# Designing a minibinder for methylmalonyl-CoA epimerase

The target is methylmalonyl-CoA epimerase from a Chloroflexota bacterium, or possibly one domain of it: MKVKKLHHIAVAVKDIELVLEDYVKVLGLPRAPVQEVASQAVKGCLIPVGDGEIELIQPTDPQGGVAKFLERRGEALHHVCFQVEDVNQTLKELEGKGVQLIDKQARPGLAGMVGFLHPRSTQGTLVELCQPAPGKGH

The starting binder has 86 residues: SAVDQLLEMVRDLRELTRELMEEARDEGIDEIVEDLEEVEERLEDIEERAKRIGDDDAELQKLEREYERAYGDFMYLLLKFLELNR

The site includes a nonpolar patch formed by target F69, I102, F116, L126 and P119, alongside charged target residues such as D61, K68, R72, R73, D103, K104, R107 and R120. Binder helix 3 (including positions 68 to 84) supplies most contacts, and helix 1 (including positions 5 to 23) supplies the rest.

All structures and outcomes here are computer predictions, and none is an experimental measurement. Replacements are always in the binder, and each design is built on and compared with the baseline, the best design so far.

## R69H

What happens when histidine takes over position 69?

The design ranks far lower. Binder R69 forms a salt bridge with target D61 and a hydrogen bond to the backbone of target Q63, and the shorter, mostly neutral histidine keeps neither. Binder Y76 and L79 also lose target F69, suggesting that the arginine helps seat helix 3 in this design.

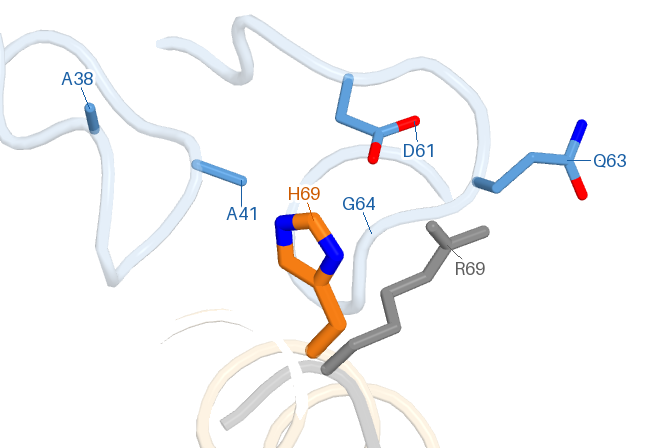
R69H near target D61 and Q63, with the old side chain gray, the new one orange and target residues blue. Each close-up shows one of several predicted models, with close polar atoms joined by dashes; some don't hold up in repeat predictions, and the text doesn't count them.

## Q5E

What does an acid in place of glutamine 5 do?

The ranking is about the same, so the baseline stays. A hydrogen bond to target Q105 fades to a glancing contact, apparently at little cost.

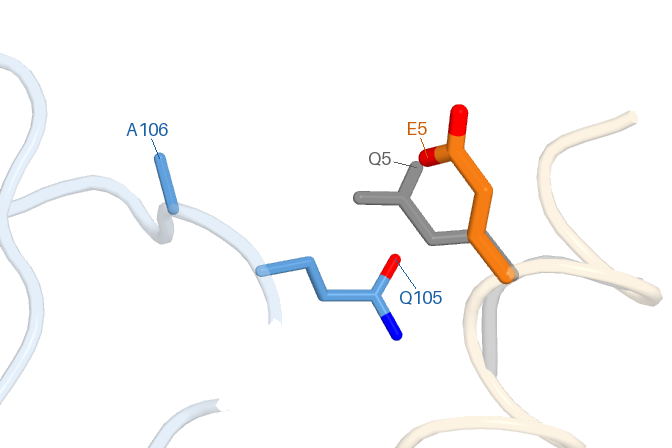
Q5E beside target Q105 and A106.

## E68W/L78N/L79V

How do these three helix 3 replacements fare together?

They rank far lower, and no reliable bound structure emerges. Binder E68 pairs with target R107 in the baseline, while the leucines cover the nonpolar patch. Removing the charge, making one leucine polar and shortening the other could each contribute.

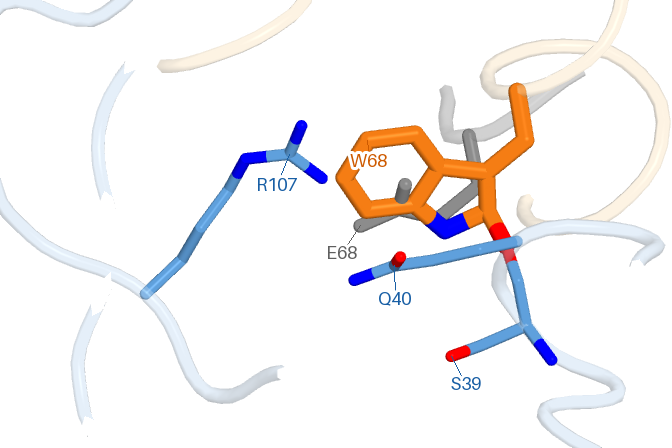
E68W with target S39, Q40 and R107.

## Q5M/Y76E

What follows from methionine at 5 and glutamate at 76?

The design roughly ties with the baseline and is not kept. Binder M5 only grazes target Q105. E76 gives up the tyrosine's contacts with target G65 and F69, but keeps target K68 and forms a salt bridge with target R72. Binder K80 also no longer crowds that arginine's positive charge, so better electrostatics may offset lost packing.

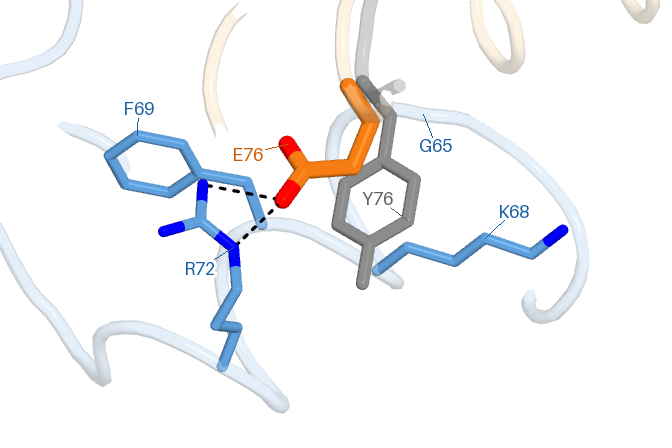
Y76E among target G65, K68, F69 and R72.

## R69H/E83Y

How does histidine 69 fare alongside tyrosine 83?

This pair ranks far lower, with no dependable placement on the target. It removes the side chains that form salt bridges to target D61 and R72. Since R69H alone causes a large drop, the tyrosine's share is unknown.

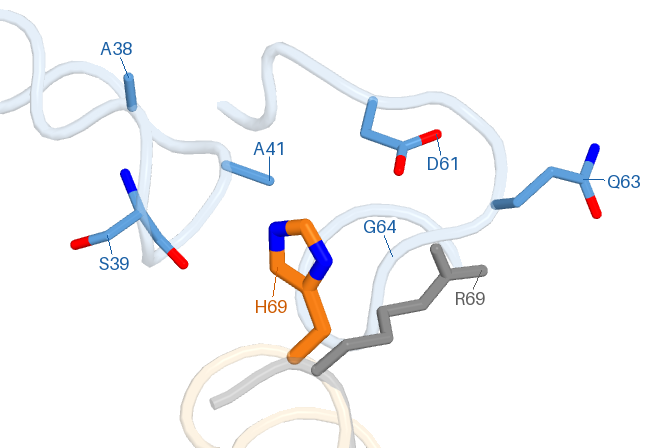
R69H near target D61, Q63 and G64.

## L16I/E23D/Y71Q

What comes of changing positions 16, 23 and 71 together?

The ranking is far lower, and the binder's position becomes uncertain. In the baseline, binder L16 and Y71 lie against target I102, Y71 hydrogen-bonds to target D103, and E23 pairs with target R120. Losing the ring, shortening the acid or altering the leucine's branching might each disturb that fit.

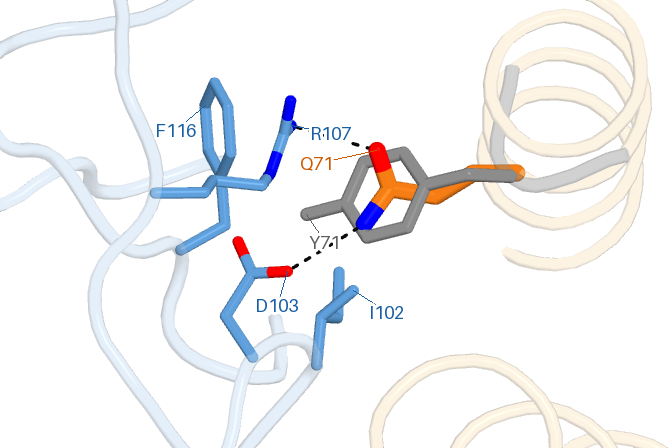
Y71Q with target I102, D103, R107 and F116.

## D73L

What does leucine do in place of aspartate 73?

It ranks higher, and D73L enters the baseline. The aspartate only skims the target from Q63 to K68, whereas leucine rests against target G64 and K68. Glycine leaves the backbone exposed and lysine has a long hydrocarbon stem, which plausibly suits a compact nonpolar neighbor.

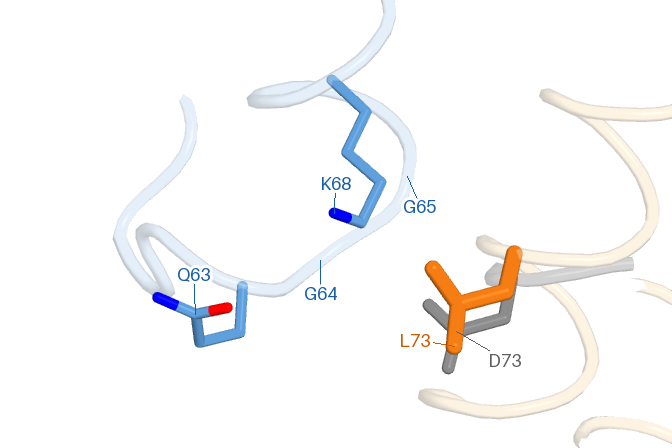
D73L beside target Q63, G64, G65 and K68.

## E8K/L84F

How do lysine at 8 and phenylalanine at 84 compare?

Together they rank lower. Both positions touch the target only faintly before and after, and binder E15 gains a salt bridge to target K104. The new lysine's proximity to that same positive residue may be unfavorable, but the contacts give no clear explanation.

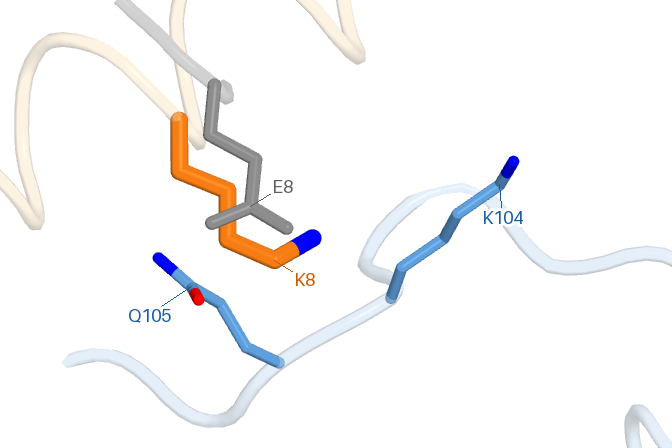
E8K near target K104 and Q105.

## D12L/E15S/L84V

What is the effect of exchanging two helix 1 acids and shortening residue 84?

The result is a lower ranking. Binder L12 lies against target D103 and K104, S15 has no lasting contact, and V84 remains marginal. Removing two negative charges near target K104 may cost more than the added packing returns.

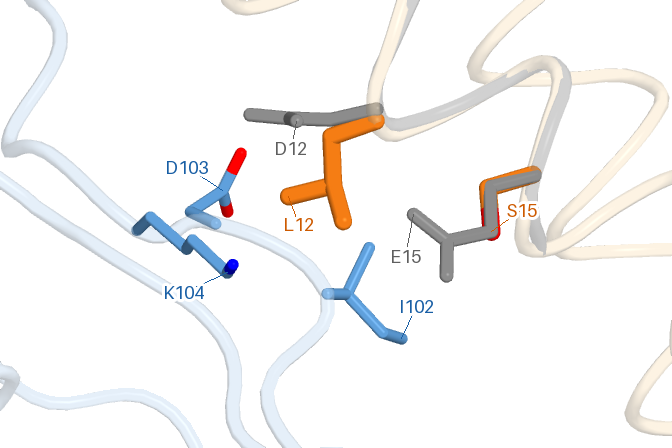
D12L and E15S near target I102, D103 and K104.

## E8D/L73D/L82F

What happens when 8 and 73 become aspartate and 82 becomes phenylalanine?

The ranking hardly moves, and the baseline stands. Binder F82 extends the leucine's contact with target P119 to target H118, R120 and G124. D73 exchanges packing for a salt bridge to target K68, while D8 stays peripheral. A gain at 82 may be cancelling the loss of L73.

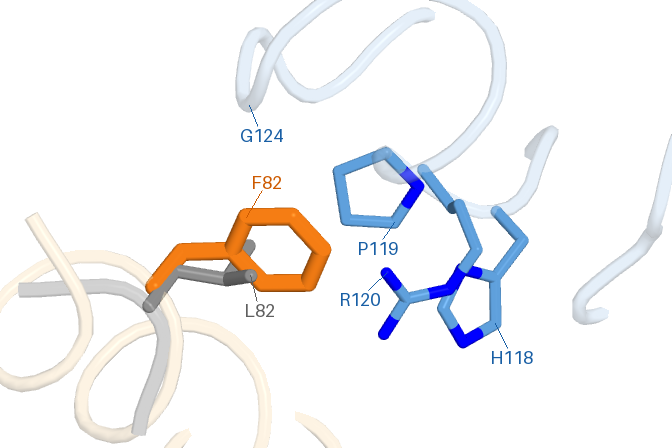
L82F with target H118, P119, R120 and G124.

## R69S/Y71F/E83Q

How does the design respond to losing two charges and a hydroxyl?

It ranks far lower and yields no trustworthy complex. These replacements remove the groups that form salt bridges with target D61, R72 and R73, and probably the hydrogen bond donor to target D103. Their separate costs cannot be resolved.

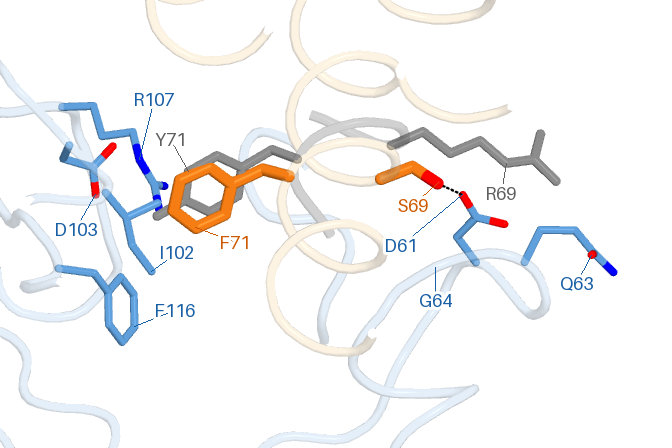
Y71F and R69S with target D61, Q63, D103 and R107.

## L73W

What does tryptophan do at position 73?

It ranks lower than leucine. The ring keeps target K68 but loses target G64, while binder Y76 loses target G65 and binder L79 loses target F69. Its bulk probably disturbs the seating of helix 3.

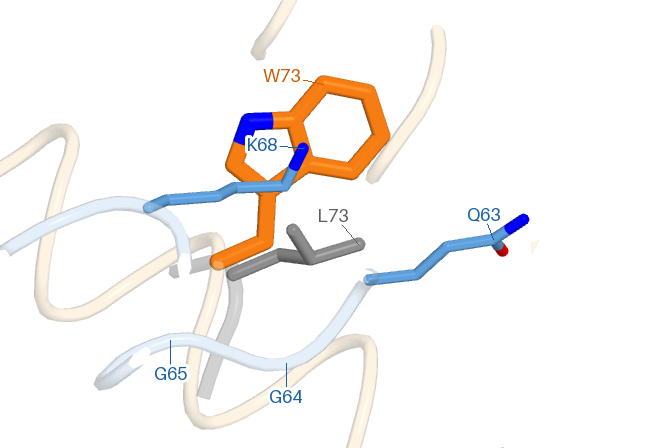
L73W beside target G64, G65 and K68.

## D12N/L82F/E83D

How does phenylalanine 82 fare with asparagine 12 and aspartate 83?

The combination ranks higher, and all three replacements join the baseline. Binder N12 adds a hydrogen bond to the backbone of target I102, and F82 again spreads across target H118, P119, R120 and G124. The shorter D83 retains salt bridges to target R72 and R73. Binder E19 also gains a hydrogen bond to target Q100. No single replacement can be credited.

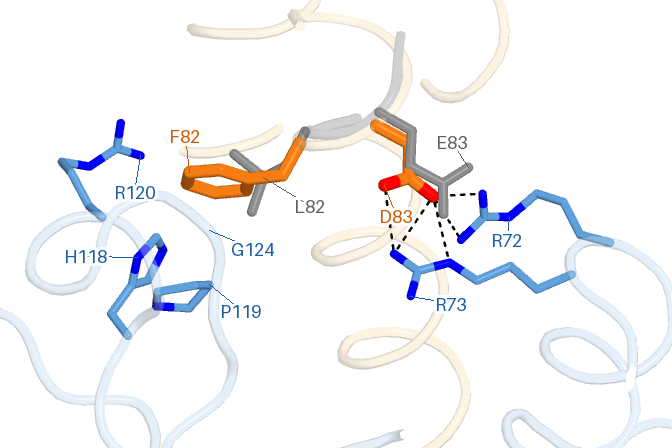
L82F and E83D with target R72, R73, H118, P119, R120 and G124.

## E23Q/Y71D

What follows from an amide at 23 and an acid at 71?

The design ranks far lower. Binder Q23 reduces the salt bridge with target R120 to a hydrogen bond. D71 pairs with target R107, but abandons target I102 and puts a negative charge beside target D103. That repulsion is a plausible contributor.

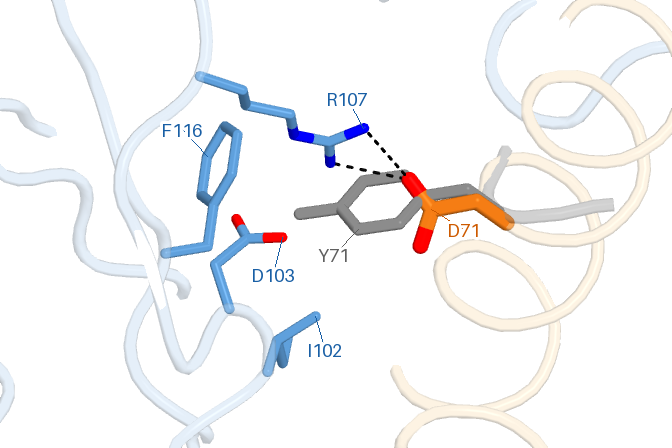
Y71D near target I102, D103 and R107.

## E8M/L73Y/F82M

Where does a design with two new methionines and tyrosine 73 land?

It lands far lower in the ranking. Binder M82 retains only target P119 from the phenylalanine's broad footprint, and M8 remains peripheral. Y73 loses target G64, as tryptophan does, and binder Y76 loses target G65 and F69. Poorer packing at both 73 and 82 is a likely cause.

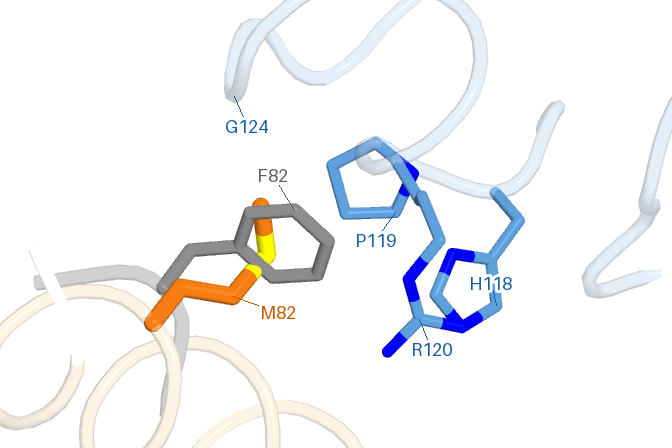
F82M with target H118, P119, R120 and G124.

## L16W/E68S/Y71W

What do two tryptophans and a serine bring?

They bring a far lower ranking. Binder W16 reaches target Q100, L101 and H118, and W71 adds target F116 while keeping the hydrogen bond to target D103. However, S68 loses the salt bridge to target R107, and binder M75 and L79 lose target F116 and L126, respectively. The large rings may gain contacts at their neighbors' expense.

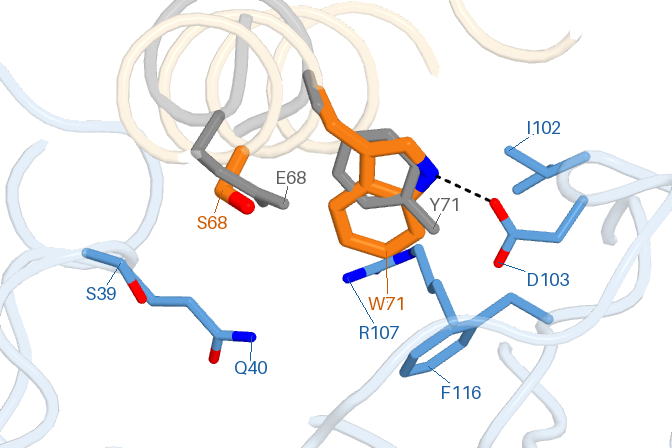
Y71W and E68S with target S39, D103, R107 and F116.

## Q5R/F74T

How do arginine 5 and threonine 74 affect the design?

They leave the ranking essentially level and are not retained. The old side chains merely brush target Q105 and I102, and neither new one makes a persistent contact. Binder N12 and E19 lose hydrogen bonds while E15 gains a salt bridge to target K104, changes that may balance.

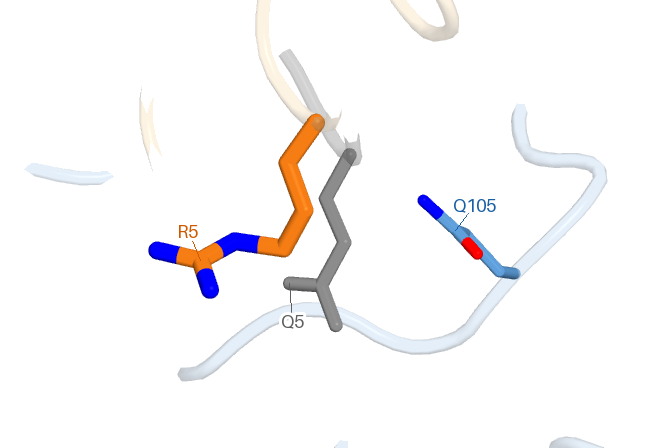
Q5R near target Q105.

## M9A/Y71R

What comes of alanine at 9 and arginine at 71?

This design ranks higher and becomes the baseline. Binder A9 gives up only a faint contact with target Q105. R71 turns the hydrogen bond with target D103 into a salt bridge, though it loses target I102 and lies against the like-charged target R107. Binder N12 also gains a hydrogen bond to the backbone of target L101. The new charge pair may outweigh the costs, but R71 is not tested alone.

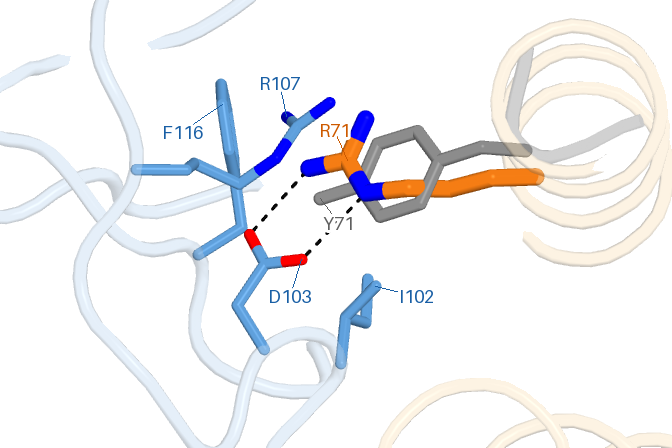
Y71R with target I102, D103, R107 and F116.

## E68D/R69H/M75I

How does histidine 69 fare with aspartate 68 and isoleucine 75?

The three rank higher and are carried forward. Binder D68 preserves the salt bridge to target R107. I75 keeps target I102 and F116 but loses target L126, and binder R71 now reaches target F116. In the preceding baseline, binder R69 only grazes target D61, so there is no salt bridge left to lose, and H69 settles against target Q63. This may explain why histidine is tolerated here despite its earlier cost.

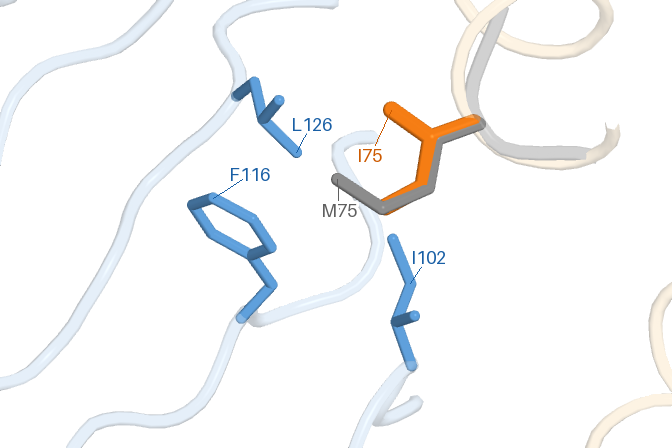
M75I with target I102, F116 and L126.

## The resulting binder

That design, with M9A/D12N/E68D/R69H/Y71R/D73L/M75I/L82F/E83D, is the best overall: SAVDQLLEAVRNLRELTRELMEEARDEGIDEIVEDLEEVEERLEDIEERAKRIGDDDAELQKLEREYDHARGLFIYLLLKFFDLNR

It ranks far higher than the start, and its interface is predicted with confidence.

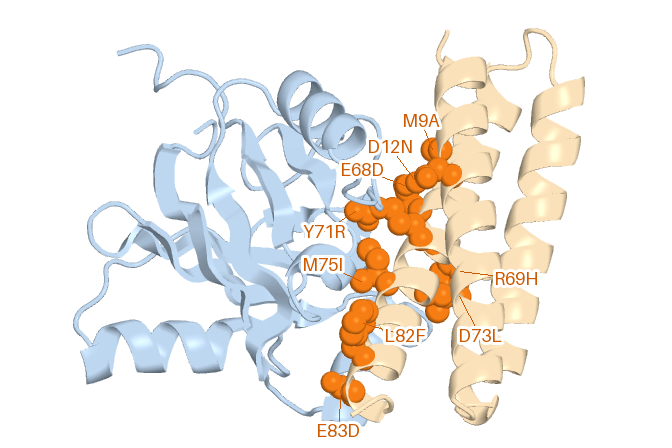
The whole final complex, with the target pale blue, the binder pale orange and side chains that differ from the start as orange spheres.

## What this target wants

The predictions favor nonpolar side chains at binder positions 75, 78 and 79, covering target I102, F116, H118, P119, F69 and L126. Phenylalanine at 82 extends that coverage. At 73, leucine is favored over aspartate and tryptophan in direct comparisons. Tyrosine at 76 covers target G65 to R72, although glutamate appears tolerable.

Around this core, the predictions favor acids at binder 23, 68 and 83, facing target R120, R107 and R72/R73. Position 71 appears to suit a side chain that engages target D103, as tyrosine and arginine do, though tryptophan's design shows that this contact is not sufficient. Asparagine at 12 can hydrogen-bond to the target backbone, while position 5 seems permissive. Position 69 depends on context: arginine is favored while it pairs with target D61, and histidine fits once that pairing has faded.

The predictions argue against large rings at binder 73, an acid at 71, and combinations that strip away salt bridges or the central leucines. Because most replacements are tested in groups, these preferences are firmest at 73 and, in the starting design, at 69.